Biochemist: The target is an MmcQ-like protein from Bacteroidota: MDIELFRDFCLSFPAVTEGLPFGEDTLVFKVEGKMFALINLNKADSFNVKCDPEKAIELREKYDCVKAGYHMNKKHWNTIYFGGINTEFEISLTQKQLKDWIRHSYQLVVSKLPKKIRTELYTELEKMNSES

The starting design is a 90-residue minibinder: GIADLAPEEADMILLYLQSLNKDLLAELRAYEANRGGVTPAQIANLRRRVKNHERVVREYARALPGRPAFKALLKKAKKLLARFRGFAGD

The predicted pose of the binder on its target:
Amino acid sequence: MDIELFRDFCLSFPAVTEGLPFGEDTLVFKVEGKMFALINLNKADSFNVKCDPEKAIELREKYDCVKAGYHMNKKHWNTIYFGGINTEFEISLTQKQLKDWIRHSYQLVVSKLPKKIRTELYTELEKMNSES
Amino acid sequence: GIADLAPEEADMILLYLQSLNKDLLAELRAYEANRGGVTPAQIANLRRRVKNHERVVREYARALPGRPAFKALLKKAKKLLARFRGFAGD
């Protein structure tokens, strides 16, 4: 995982936009104006995603490279350290696992949107899956 | 725009910027405590980040006058910038 792969994967979901709401150092991805993923552009060693609160605690216990969300609500956000040799954490994550956690964050945010918008986005996701 | 942010998004942004302000201040305090160990590159990097932080907080404070916590944070961000300038000799 690197910044380019992270960005491309986040933008692959329906109706995703990117922006710099905290200034030039942090790239943020939103769906319907709601943040679901963000990455620091200078360090390029970690990203933040939303997670179900109970699952977030379980992941932090299971993976040394999963910590409570940096600068974010600790109940709902995790920081995932995927960076190379300069990290103090042992990195044992696969690219599939990282993508699954990003997808979980997107789906969690979408699940809380108004029903009409949520239904439209789920329909778009089904179209994308059936066409690939 | 900023003025159209959902309440929960504005709350998350405020939390992020408050946490960032604390981290920048902690970094400045560490530099103050070990001045001889601080490089010009570290000072230049912190200068950029502190100035950018104050500007971003100011944008939110101006765009969201109904959320006084951003104006309160702006006061802290301005104090941080002034303290940095005192340290750097700016």

How does it sit on the target?

Structural biologist: The structures and their effects on binding are all computed, with none tested experimentally. The binder uses two helices. On helix 1, Glu8 and Glu9 meet the target around Lys34, Met12 lies against target Met35, Met72 and Trp77, and Tyr16 sits among target Phe22, His71 and Met72. Farther along, binder Ser19 and Asp23 hydrogen-bond to target His71 and Tyr70, respectively. On helix 2, Arg48 pairs with target Glu24 and Asp25, while Val56 and Tyr60 meet target Phe22 and Pro21.

Biochemist: What would you expect from M12E with Y16F?

Structural biologist: Expect stronger binding, probably. Binder Glu12 trades methionine's contacts with target Met35 and Met72 for a salt bridge to Lys50 and a hydrogen bond to Trp77. Binder Phe16 loses the hydrogen bond to target Thr26 but packs against it, keeping the ring's other neighbours. Either mutation could account for the gain. Both carry forward in the incumbent, the best design so far.

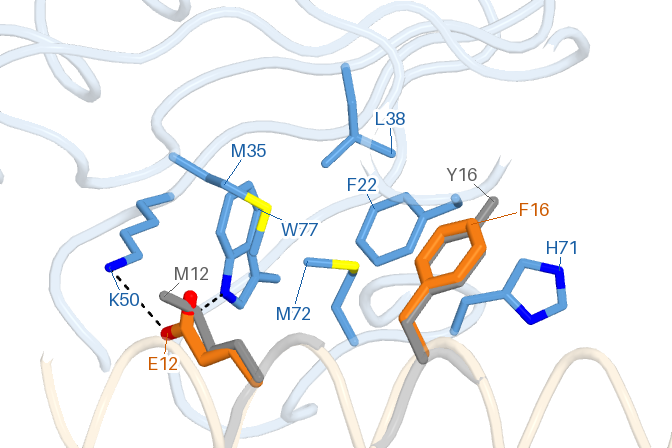
M12E and Y16F near target Phe22, Lys50, His71 and Trp77, with old side chains gray, new ones orange and target residues blue. Only one of the repeated predictions is pictured each time, with dashes for its possible hydrogen bonds; the discussion ignores those that don't recur across predictions.

Biochemist: Is E9Y with I13Q a gain or a loss?

Structural biologist: A predicted loss. Binder Tyr9 hydrogen-bonds to target Lys30 but gives up glutamate's bond to the Met35 backbone. Binder Gln13 keeps isoleucine's contact with target Phe22 and adds Met35, putting a polar amide beside greasy groups. Either change could be costly, and neither is kept.

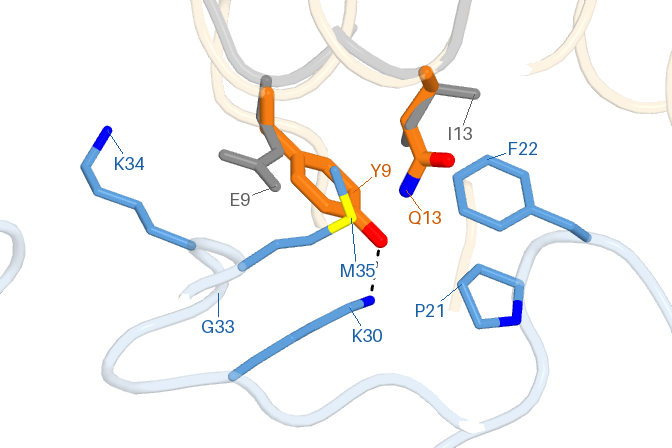
E9Y and I13Q near target Phe22, Lys30, Lys34 and Met35.

Biochemist: Would you expect D23W to destabilise the complex?

Structural biologist: Yes, it is likely destabilised. In the incumbent, Asp23 on helix 1 hydrogen-bonds to target Tyr70 and His71. Tryptophan rests against both but bonds to neither, which suggests that this loop prefers a small hydrogen-bond acceptor to a broad ring.

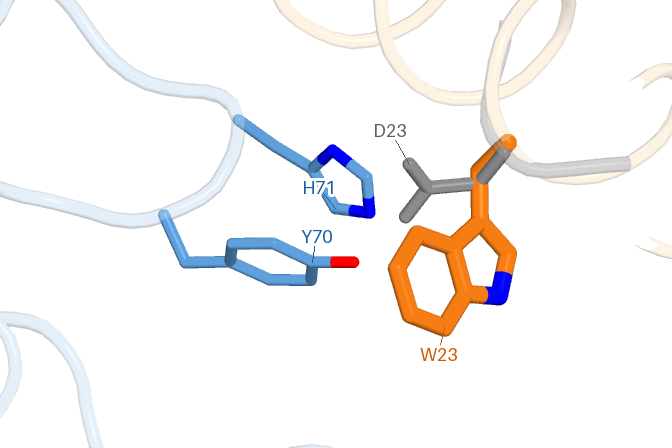
D23W beside target Tyr70 and His71.

Biochemist: What do E9Q and R49V do to affinity?

Structural biologist: They are predicted to lower it. Binder Gln9 bonds to the backbone of target Gly33 instead of Met35 and stops packing against Lys34 and Met35. Binder position 49 only grazes target Asp25 as either arginine or valine. The visible change is mostly at position 9, though the pairing leaves the cause open.

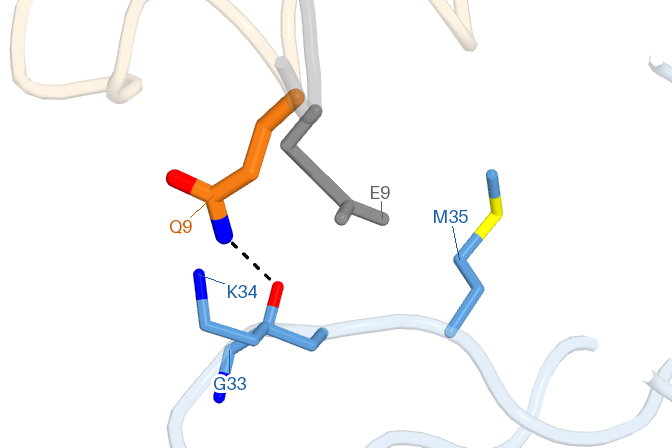
E9Q beside target Gly33, Lys34 and Met35.

Biochemist: Is binding lost with N52D?

Structural biologist: No, the prediction is a gain. On helix 2, Asn52 hydrogen-bonds to target Glu24. Aspartate bonds to that residue's backbone and settles against both Gly23 and Glu24. This brings two negative charges close, but a carboxylate is a good acceptor for a backbone NH, and that fit may outweigh the repulsion. Asp52 joins Glu12 and Phe16 in the incumbent.

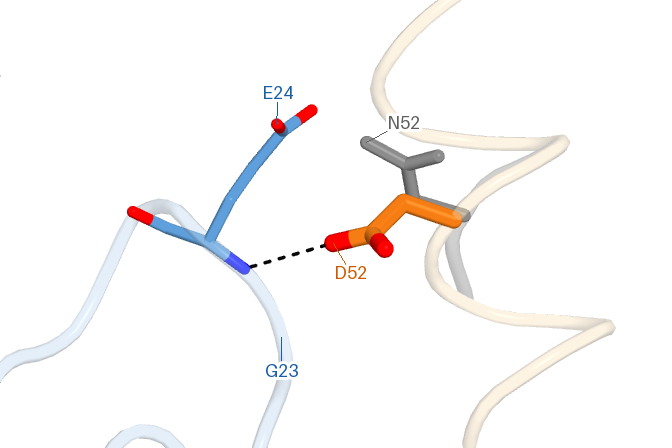
N52D beside target Gly23 and Glu24.

Biochemist: What should I expect from R48Y?

Structural biologist: Expect weaker binding. Binder Arg48 forms salt bridges with target Glu24 and Asp25, whereas tyrosine offers only packing and a hydrogen bond to Glu24. A neutral ring presumably suits this acidic loop less well. On the other helix, binder Glu9 gains a salt bridge to target Lys34 but lets go of Met35.

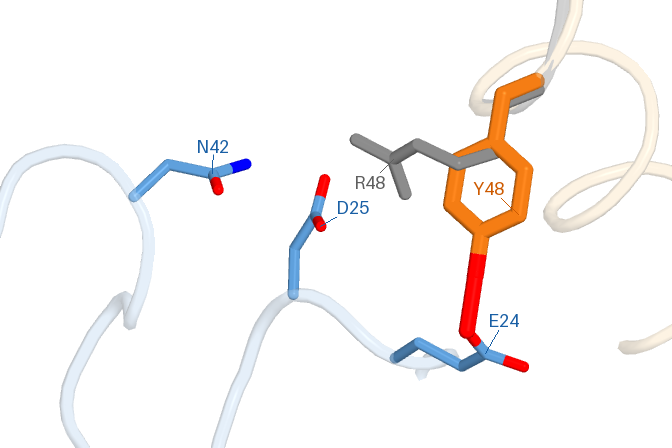
R48Y near target Glu24, Asp25 and Asn42.

Biochemist: In your view, is E8Y with F16M a gain or a loss?

Structural biologist: A large loss, as modelled. Binder Tyr8 replaces the salt bridge to target Lys34 with a hydrogen bond and packing. Binder Met16 still reaches target Phe22, His71 and Met72, but misses Thr26, and binder Glu9 loses its hold on target Lys34 and Met35. The missing charge and the missing ring may both contribute.

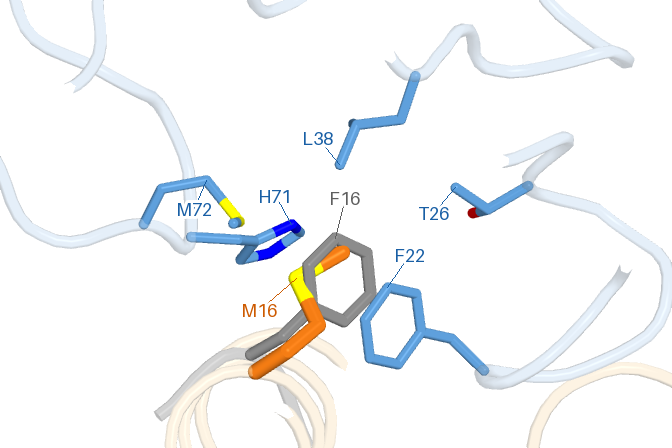
F16M among target Phe22, Thr26, His71 and Met72.

Biochemist: Would E12M with V56Y destabilise the complex?

Structural biologist: Yes, that is the prediction. Returning binder position 12 to methionine regains target Met72 but removes the Lys50 salt bridge and Trp77 hydrogen bond. Binder Tyr56 extends beyond valine's contact with target Phe22 to Pro21, Gly23 and the target's Leu20 backbone, while binder Arg48 parts from target Glu24. The added contacts apparently fail to repay the lost charge pairs.

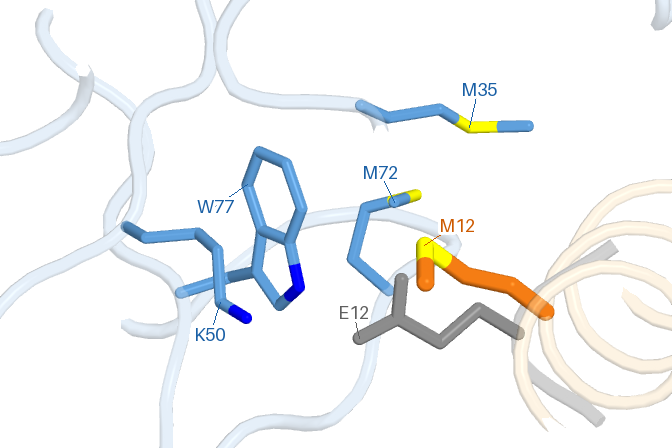
E12M among target Met35, Lys50, Met72 and Trp77.

Biochemist: What does F16Q do to affinity?

Structural biologist: It sharply lowers the predicted affinity. Glutamine keeps target Phe22, His71 and Met72 as neighbours but loses Thr26. Binder Glu9 and Glu12 also lose their hydrogen bonds to target Met35 and Trp77. This mutation isolates position 16, and I infer that a flat, nonpolar ring fills the site and steadies helix 1 better than a flexible amide does.

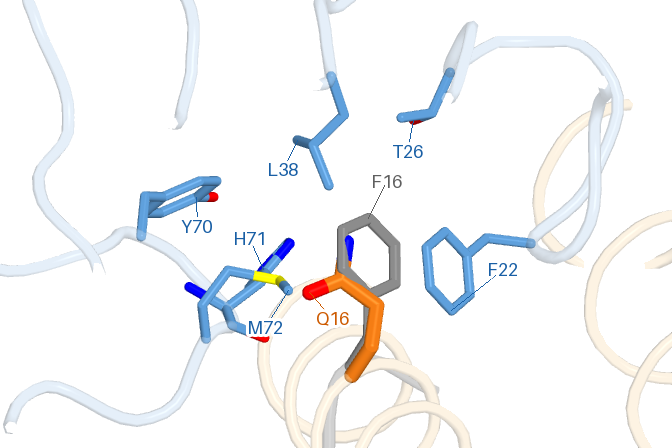
F16Q among target Phe22, Thr26, His71 and Met72.

Biochemist: Is binding lost with E9Q and E12S?

Structural biologist: Yes, computed binding declines. Binder Gln9 touches target Lys34 but lacks the bond to the Met35 backbone. Binder Ser12 just brushes target Met35 and seems too short to reach Lys50 or Trp77. Two acids leave a lysine-bearing surface together, so their costs cannot be separated.

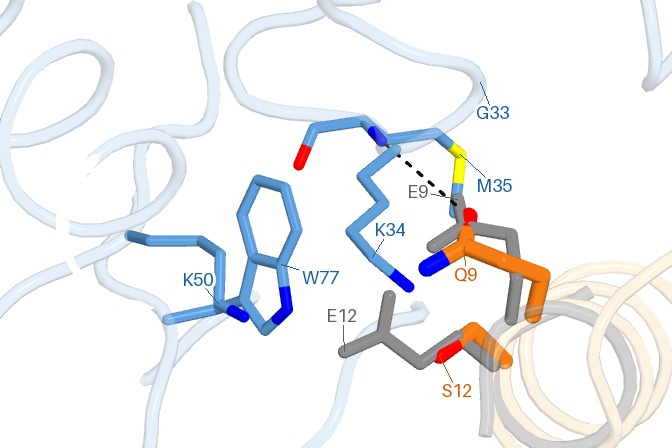
E9Q and E12S near target Lys34, Met35, Lys50 and Trp77.

Biochemist: What would you expect if the binder carried D52R?

Structural biologist: Expect weaker binding, most likely. Arginine forms salt bridges with target Glu24 and Asp25, which looks attractive, but loses aspartate's bond to the Glu24 backbone. Binder Arg48 and Arg49 also lose packing against that loop. Perhaps the backbone bond is worth more than another positive charge where two arginines already sit.

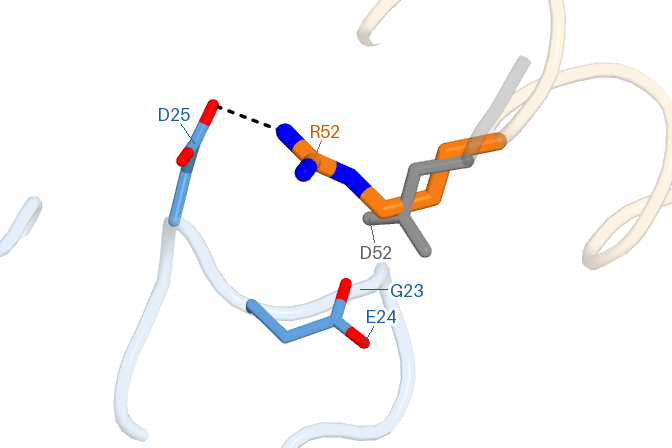
D52R beside target Gly23, Glu24 and Asp25.

Biochemist: Do F16W and L17W amount to a gain or a loss?

Structural biologist: A large predicted loss. Binder Trp16 keeps phenylalanine's partners, reaches target Leu38 and adds a backbone-to-backbone bond with His71. Binder Trp17 touches target Phe22, as leucine does. Those contacts don't explain the drop. The bulky rings may shift the binder, since its Glu12 loses the hydrogen bond to target Trp77 and its Arg48 separates from target Glu24.

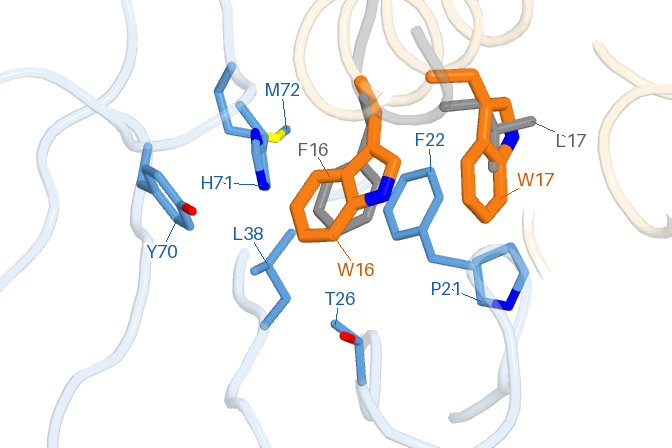
F16W and L17W near target Phe22, Thr26, Leu38 and His71.

Biochemist: Would you expect F16T with Y60V to destabilise the complex?

Structural biologist: Yes, I expect it to be greatly destabilised. Binder Thr16 bonds to the backbone of target His71 but no longer packs against that residue or Thr26. On helix 2, Val60 loses tyrosine's bond to the backbone of target Pro21 and finds no lasting partner. Binder Ser19 also loses its bond to target His71. Both replacements may simply be too short.

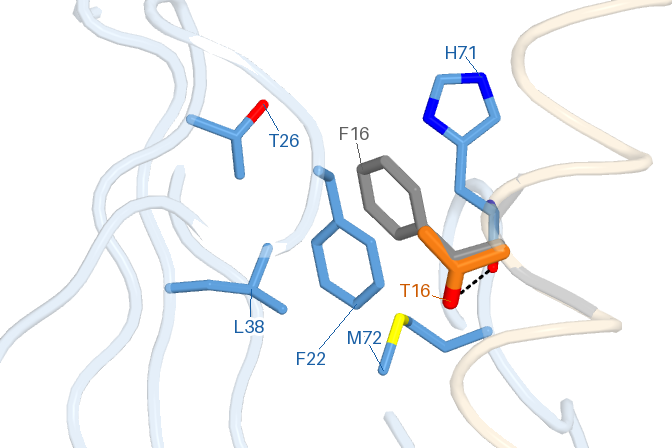
F16T among target Phe22, Thr26, His71 and Met72.

Biochemist: How do R48H and D52H affect affinity?

Structural biologist: The modelled affinity falls steeply. Binder His48 hardly reaches target Glu24, and both of arginine's salt bridges disappear. Binder His52 still lies against target Gly23 and Glu24, but without the backbone bond. Mostly neutral histidines seem to replace neither kind of polar hold on this loop.

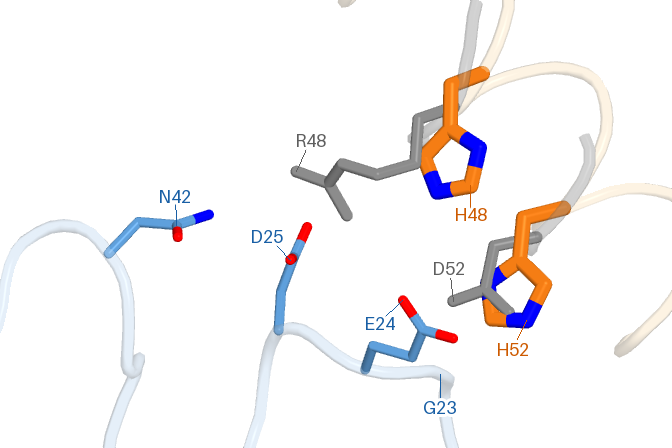
R48H and D52H near target Gly23, Glu24 and Asp25.

Biochemist: Is binding lost with D52P?

Structural biologist: Yes, it is predicted to decline. Proline gives up aspartate's contacts with target Gly23 and Glu24, and binder Arg48 loses its salt bridge to that glutamate. Proline's side chain cannot accept a hydrogen bond, and it may also distort helix 2.

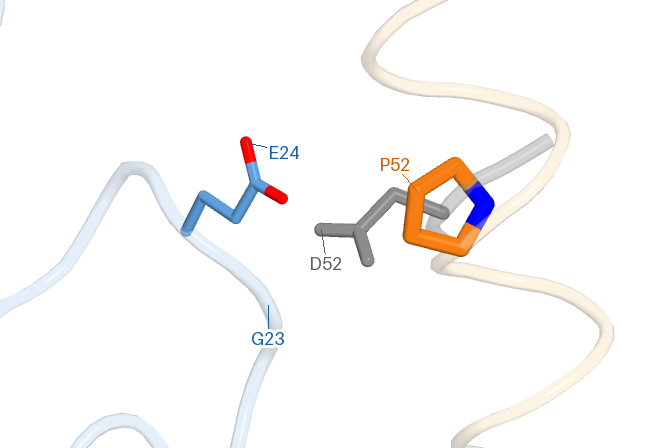
D52P beside target Gly23 and Glu24.

Biochemist: What would you expect from E9L with L20H?

Structural biologist: Expect weaker binding, probably. Binder Leu9 stays against target Met35, but its side chain cannot bond to the backbone there, and contact with Lys34 goes. Binder position 20 remains peripheral, with leucine skimming target Phe22 and His71 and histidine skimming only His71. The lost bond is a plausible cause, though it isn't isolated.

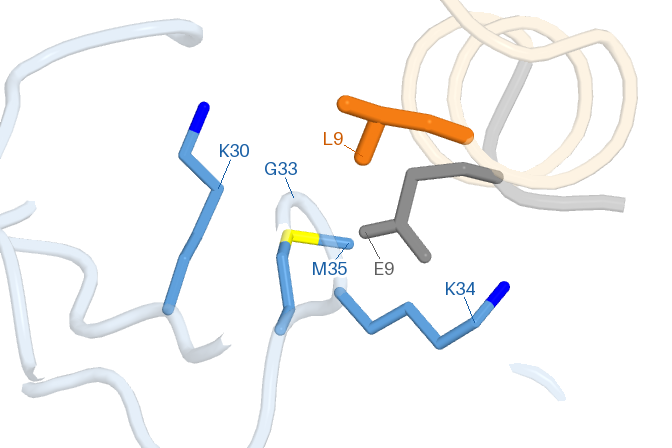
E9L near target Gly33, Lys34 and Met35.

Biochemist: Is L15I a gain or a loss?

Structural biologist: Seemingly neither; the prediction is a wash. On helix 1, isoleucine keeps leucine's contact with target Met72 and drops the one with Asn73, which therefore appears to matter little. The incumbent keeps Leu15.

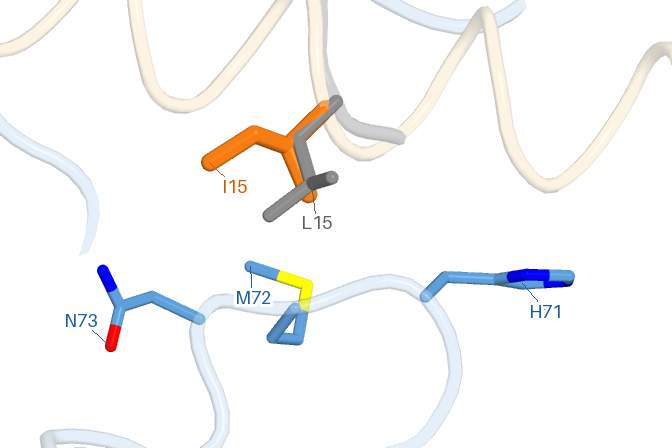
L15I beside target His71, Met72 and Asn73.

Biochemist: Which design comes out best overall?

Structural biologist: The one carrying M12E, Y16F and N52D. It is predicted to bind far better than the start, and its interface is modelled with confidence. Its sequence is: GIADLAPEEADEILLFLQSLNKDLLAELRAYEANRGGVTPAQIANLRRRVKDHERVVREYARALPGRPAFKALLKKAKKLLARFRGFAGD

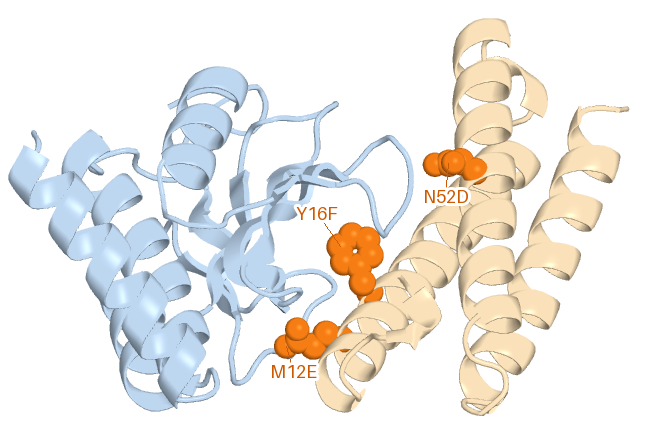
The whole final complex, with the target pale blue, the binder pale orange and the side chains changed by M12E, Y16F and N52D as orange spheres.

Biochemist: So what does this target want from a binder?

Structural biologist: On helix 1, the predictions favor phenylalanine at position 16, set among target Phe22, Thr26, His71 and Met72. Every design that replaces it fares far worse, although only glutamine is examined alone. Around it they favor acids: binder Glu8 for target Lys34, Glu9 for the target's Met35 backbone, Glu12 for target Lys50 and Trp77, and Asp23 for target Tyr70. The evidence for the three glutamates comes from paired mutations, so it is less direct. Binder position 15 accepts leucine or isoleucine.

On helix 2, they favor Arg48 to pair with target Glu24 and Asp25, and a short acceptor, Asp52, for that loop's backbone. They disfavor proline or another arginine at binder position 52, tryptophans at 16 and 17 together, and aromatic rings in place of the charged residues at 23 and 48. Extra contact is generally not predicted to pay when it costs an existing salt bridge or backbone hydrogen bond.